The surface we are looking at belongs to a thioesterase from an Anaerolineales bacterium. The binder, a nanobody, covered a patch where a strand and its adjoining loop lie beside a helix near the end of the chain. Nothing here was made or tested in a laboratory, so the structures and binding effects are all predictions.

The target sequence: MQRDDFSFWHRYQLNLHEVGGDGSLHDFHAVQLANAALSHFLRAHDCQLARLGTPPYFRTRWVTVELNPPAPFDSWLEFGVRVAGINEARVHFEVVAYRPDVVEPVLICQLEWEQVDRAGRPAPLTAAQIANLTGRAT

The starting nanobody: DVQLVESGGGLVQPGGSLRLSCAASESIVSDNDMAWYRQGPGEQRELVAVIFINGSLVYADSVKGRFTISRDNAKNMVYLLMSNLRPEDTAVYYCNRLIPGPWGQGTQVTVSS

A model of the two together, with the target as the first chain:
Amino acid sequence: MQRDDFSFWHRYQLNLHEVGGDGSLHDFHAVQLANAALSHFLRAHDCQLARLGTPPYFRTRWVTVELNPPAPFDSWLEFGVRVAGINEARVHFEVVAYRPDVVEPVLICQLEWEQVDRAGRPAPLTAAQIANLTGRAT
Amino acid sequence: DVQLVESGGGLVQPGGSLRLSCAASESIVSDNDMAWYRQGPGEQRELVAVIFINGSLVYADSVKGRFTISRDNAKNMVYLLMSNLRPEDTAVYYCNRLIPGPWGQGTQVTVSS
């Protein structure tokens, strides 16, 4: 996993409550920050996935998180977001976070979402949805 | 590293048919979801058709019922059969992985009388 694998970036400055006493990023905040970065990615790609009461909806199927060297309080993190795969109704996102000028990521998050209809049944992604997810940010 | 070579384009009259081929330099076709894209003059490249590893298909609304994507994993080939062609189908056609790698030169399709 290298920085050159990503074309979309989002910067975020850590807050005191997001790190532990040893300066490491808390696991539940890591997931929150990854989802926030993903939300910025989706907006930049014209993916309106967060409209309440309006299908199609997405649900999380699974999330994995790897946390690496401590991220000091008040650090800036650079979040890279990309689509790693699509399969019918499912989309796999990779979200990584780096400290500026540091090669090793402090956070690697993998997420799989599934599009569903109002009845909760899997709903395949349309060509337009796929094009937005895999295209350039606007 | 991976090379994709599109072919089969040409000049065709409205209502005509054409078959595009995409040859990959490695076993990319069997290992990836594959897609055809097109780019008209002064336009952005748009997704036309997708064939997933599991065989599922997706088409842009503008080509549903007229275009058919297929593949031959043994030959590492992807095809686009285009039927009932219209002037608005005029574009350079490209194949790629669904999550695109480097682009080939494409193949020109021109639909004109």

Residues are numbered sequentially along each chain, without an antibody numbering scheme. At the outset, the binder's framework residue L47 lay against A127, I130 and A131 of the target helix. From CDR2, V58 met target A127, F52 met target I86 on the strand, and N54 and S56 hydrogen-bonded to target E88 in the loop. From CDR3, L98 rested on target I130, and I99 on target V83 and A84. Each round edited the best design so far, which I'll call the baseline.

We began with L98I/I99L, which was predicted to bind the target more favorably than the starting design. Binder position 98 kept its contact with target I130, while the new L99 held on to target V83 and A84 and also reached T134. Swapping these isomers changed shape while preserving hydrophobicity, and may have let CDR3 bridge strand and helix better. The credit belonged to the pair, and both entered the baseline.

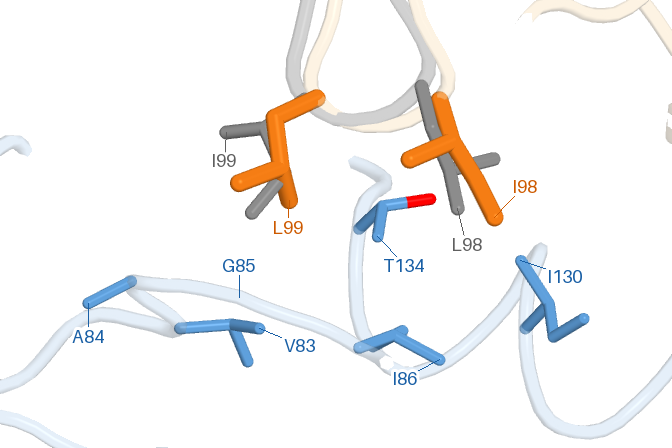
L98I and I99L near target V83, A84, I130 and T134, with old side chains in gray, new ones in orange and target residues in blue. Here and below, any dashes link polar atoms that lie close in one sampled model; only those that persist from model to model count as bonds in the text.

For F52S/Y59D, the computed verdict was detrimental. Binder F52 had rested against target I86 and E88, and Y59 had only grazed A127; the variant could not be placed with confidence. Shrinking a ring to serine probably gave up useful packing, though the new charge at 59 may also have mattered. The baseline stood.

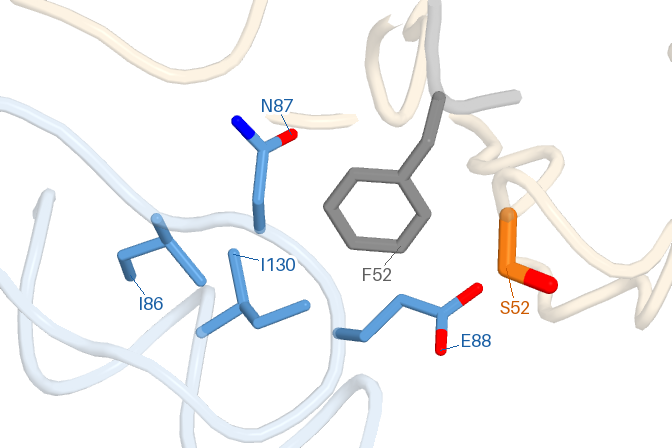
F52S beside target I86, N87, E88 and I130.

With L99K, it seemed that the modelled binding was far weaker than the baseline's. The binder's leucine had covered target V83, A84 and T134, and with lysine no reliable arrangement emerged. Those residues offer no counter-charge, so the likely trouble was a charged group on a largely nonpolar patch. Leucine stayed.

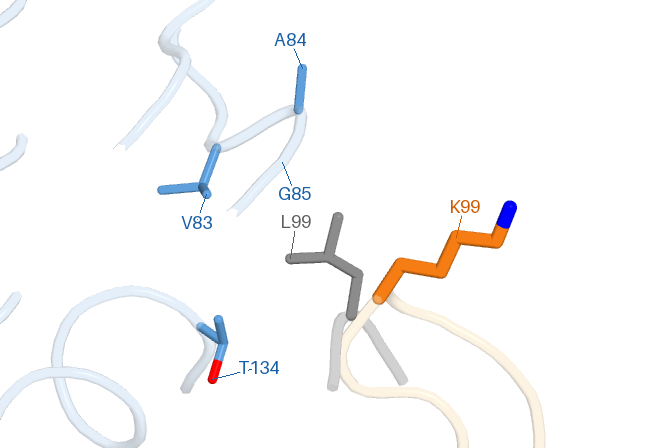
L99K, laid onto the earlier design's pose, near target V83, A84, G85 and T134.

D33F/P100H was likely a large setback, by prediction. Binder D33, in CDR1, had only brushed target I86, as P100 in CDR3 had brushed T134, and the variant's position on the target was uncertain. Bulkier rings may have crowded these edges, or losing proline may have loosened CDR3. Neither edit was kept.

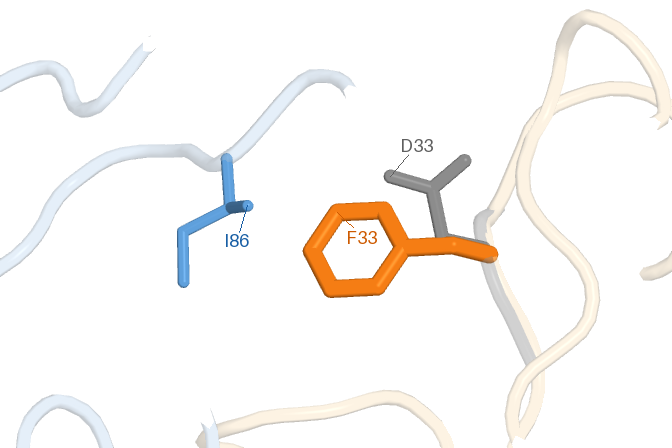
D33F, laid onto the earlier design's pose, next to target I86.

Next came I98W, which was expected to lose a great deal of affinity. The binder's isoleucine had sat against target I130, whereas tryptophan yielded no dependable binding geometry. Both are hydrophobic, which suggested that the indole was too large for the space. We kept isoleucine.

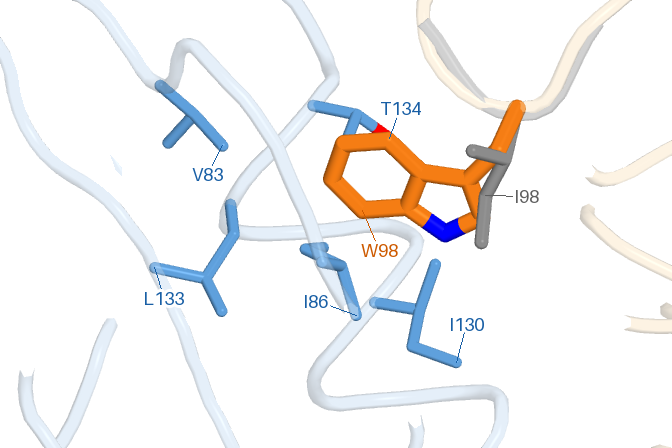
I98W, laid onto the earlier design's pose, among target V83, I86, I130, L133 and T134.

The F52M/V58I variant was computed to bind far less favorably than the baseline. Binder F52 had leaned on target I86 and E88, and V58 on A127, but the edited complex was unresolved. Methionine replaced a flat ring with a flexible chain, and isoleucine added bulk against the helix. Either could have spoiled the fit, and both were dropped.

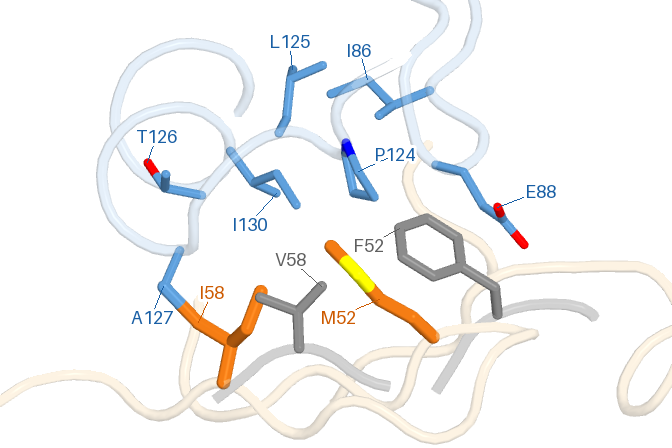
F52M and V58I near target I86, E88, T126, A127 and I130.

On I98Y, the predicted verdict was strongly detrimental. Where the binder's isoleucine had met target I130, tyrosine left no trustworthy model of the contact. Taken with tryptophan, this pointed to a site suited to a compact aliphatic side chain. The baseline was unchanged.

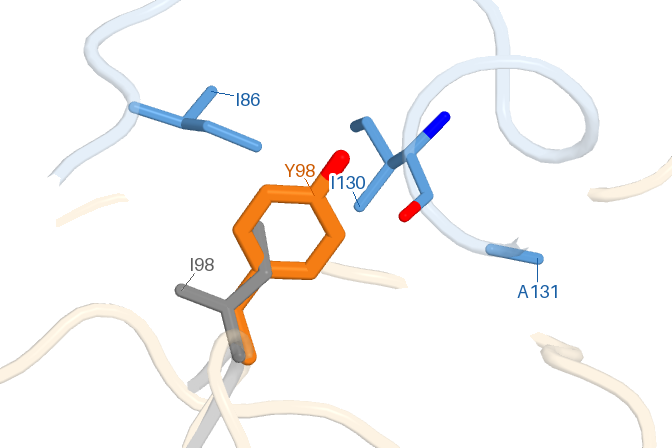
I98Y, laid onto the earlier design's pose, beside target I86, I130 and A131.

Then D33N, which appeared, as modelled, to bind more strongly than the baseline. The binder's aspartate had hardly touched target I86, but asparagine formed a hydrogen bond to its backbone. An amide is about the size of a carboxylate, yet it is neutral and can donate a hydrogen bond. The new bond, the loss of charge, or both could explain the gain. This edit stood alone, so it earned the credit, and it joined the baseline.

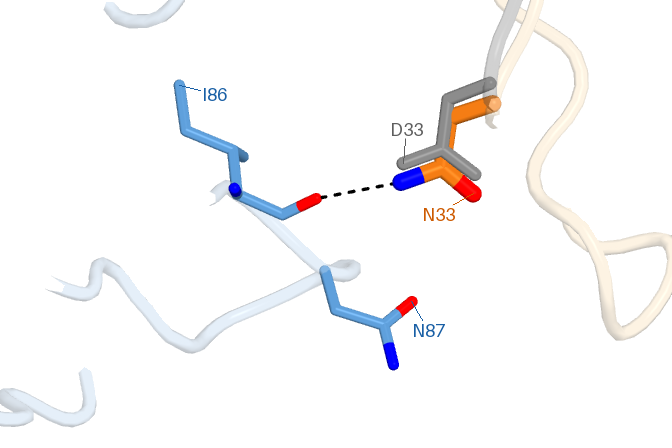
D33N next to target I86 and N87.

V58F/I98T was, by computation, likely a major setback. In the updated baseline, binder V58 contacted target T126 and A127, and I98 contacted I86 and I130; the variant had no convincing placement. Phenylalanine may have been too big against the helix, and threonine too small and polar between the target's isoleucines. We could not separate these effects, and kept neither edit.

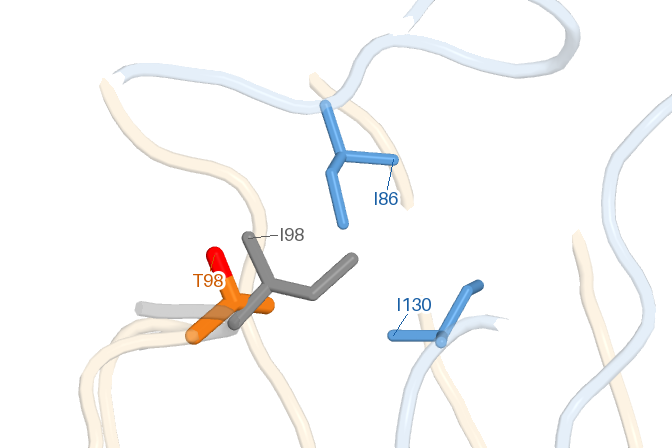
I98T, laid onto the earlier design's pose, near target I86 and I130.

V50F was predicted to lose much of the baseline's affinity. Binder V50, in CDR2, had only skimmed target I130, and with phenylalanine the complex could not be modelled reliably. A light contact evidently need not mean spare room: the ring may have clashed with the helix or with the binder's own residues. Valine remained.

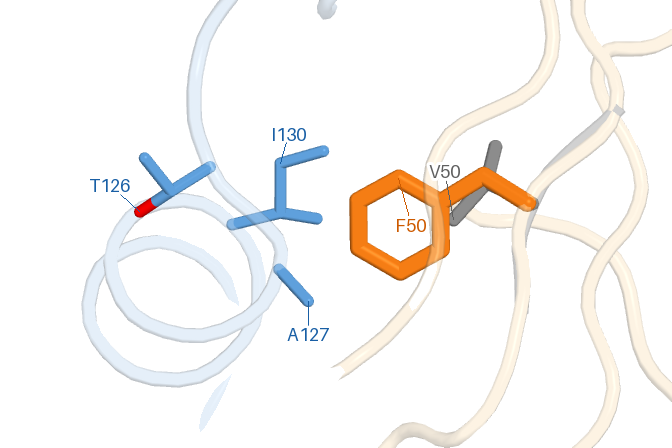
V50F, laid onto the earlier design's pose, near target T126, A127 and I130.

In simulations of the complex, F52L/P100L was predicted to bind much less favorably than the baseline. Binder F52 by now spanned target I86, N87 and E88, while P100 just reached T134; the variant settled into no clear position. Leucine may have lacked the broad face needed to cover that stretch, although removing proline was again a possible cause. Both edits were set aside.

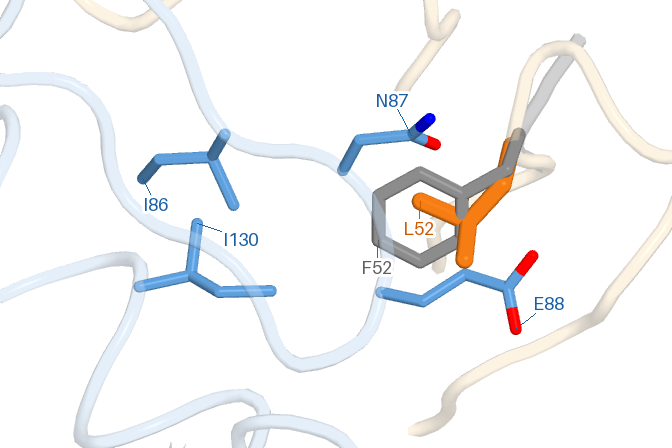
F52L, laid onto the earlier design's pose, beside target I86, N87, E88 and I130.

The computed verdict on N54Y/S56G was inconsequential. Both binder residues had hydrogen-bonded to target E88. Afterward, Y54 lay against target N87 and G56 scarcely met E88. Perhaps the new packing offset the lost bonds, or perhaps those bonds were worth little, since water competes for an exposed glutamate. With no gain, the baseline held.

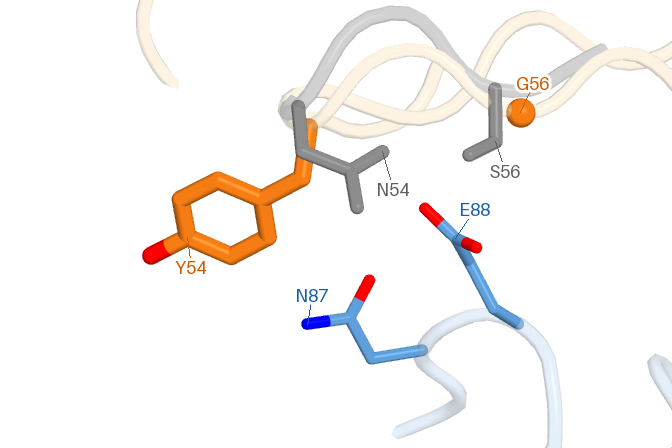
N54Y and S56G near target N87 and E88.

It seemed that N33I/V58I, as modelled, bound far more weakly than the baseline. Binder N33 had bonded to the backbone of target I86, and V58 had sat on T126 and A127; no credible complex emerged for the variant. Isoleucine's side chain cannot hydrogen-bond, and V58I had now appeared twice in a large loss, though never alone. Neither edit went forward.

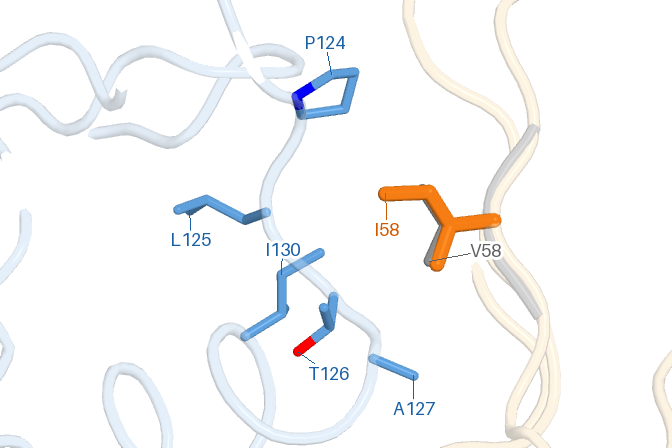
V58I, laid onto the earlier design's pose, near target L125, T126, A127 and I130.

N33V/F52Y was likely a wash for predicted binding. Binder V33 lost the backbone bond and only grazed target I86. Y52 stayed against target N87 and E88 but lost I86, and binder S56 stopped packing against E88. The contacts do not explain why these losses cost so little. Still, the bond from 33 was dispensable in this pairing, and another aromatic ring was tolerated at 52. We retained the baseline.

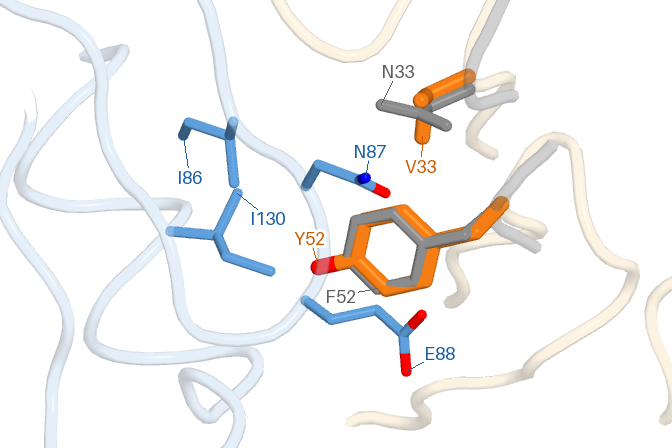
N33V and F52Y near target I86, N87, E88 and I130.

F52R was expected to lose affinity heavily. The binder's phenylalanine had covered target I86, N87 and E88, and arginine gave no well-defined complex. You might have imagined a salt bridge to E88, but the result suggested that ring packing mattered more here than a complementary charge. Phenylalanine stayed.

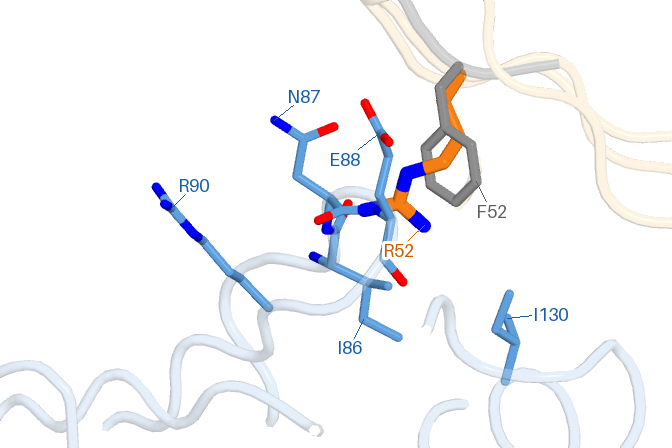
F52R, laid onto the earlier design's pose, beside target I86, N87, E88 and R90.

With N32S/N54S, the computed binding was more favorable than the baseline's. Binder position 32, in CDR1, made no persistent target contact before or after, and S54 hydrogen-bonded to target E88 just as asparagine had. So the contacts leave the gain unexplained, though smaller side chains might have eased the loops' conformations. Both edits were carried forward.

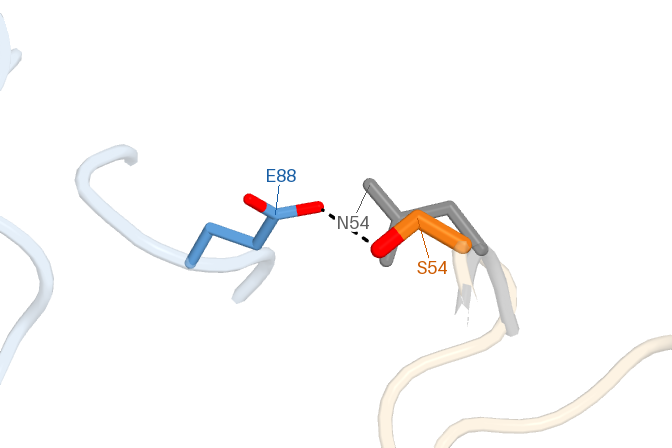
N54S next to target E88.

That made the best design overall N32S/D33N/N54S/L98I/I99L. It was predicted to bind far better than the start, with moderate confidence in the modelled interface.

Its sequence: DVQLVESGGGLVQPGGSLRLSCAASESIVSDSNMAWYRQGPGEQRELVAVIFISGSLVYADSVKGRFTISRDNAKNMVYLLMSNLRPEDTAVYYCNRILPGPWGQGTQVTVSS

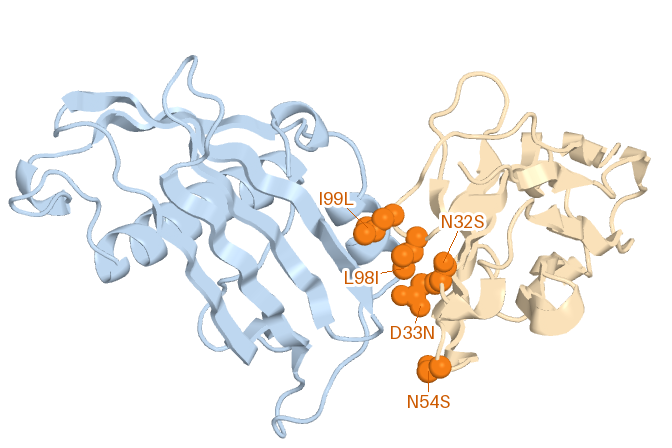
The whole final complex, with the target in pale blue, the binder in pale orange and side chains that differ from the start as orange spheres.

So what did this target want? The predictions favored medium-sized aliphatic side chains across its strand and helix: binder I98 against target I86 and I130, and L99 against A84, G85, I86 and T134. Binder L47, never varied, and V58 covered the helix around target A127. At binder position 52 they favored an aromatic ring along target I86 to E88, and at 33, asparagine over aspartate, within reach of the I86 backbone. Serines at 54 and 56 supplied hydrogen bonds to target E88, although that edge tolerated other chemistry.

The predictions argued most directly against large rings at binder positions 50 and 98, lysine at 99 and arginine at 52. Enlarging V58 and replacing P100 also accompanied large losses, but only in paired edits, so those warnings were less certain. On this surface, the computed gains came from modest changes in shape and polarity that added no bulk.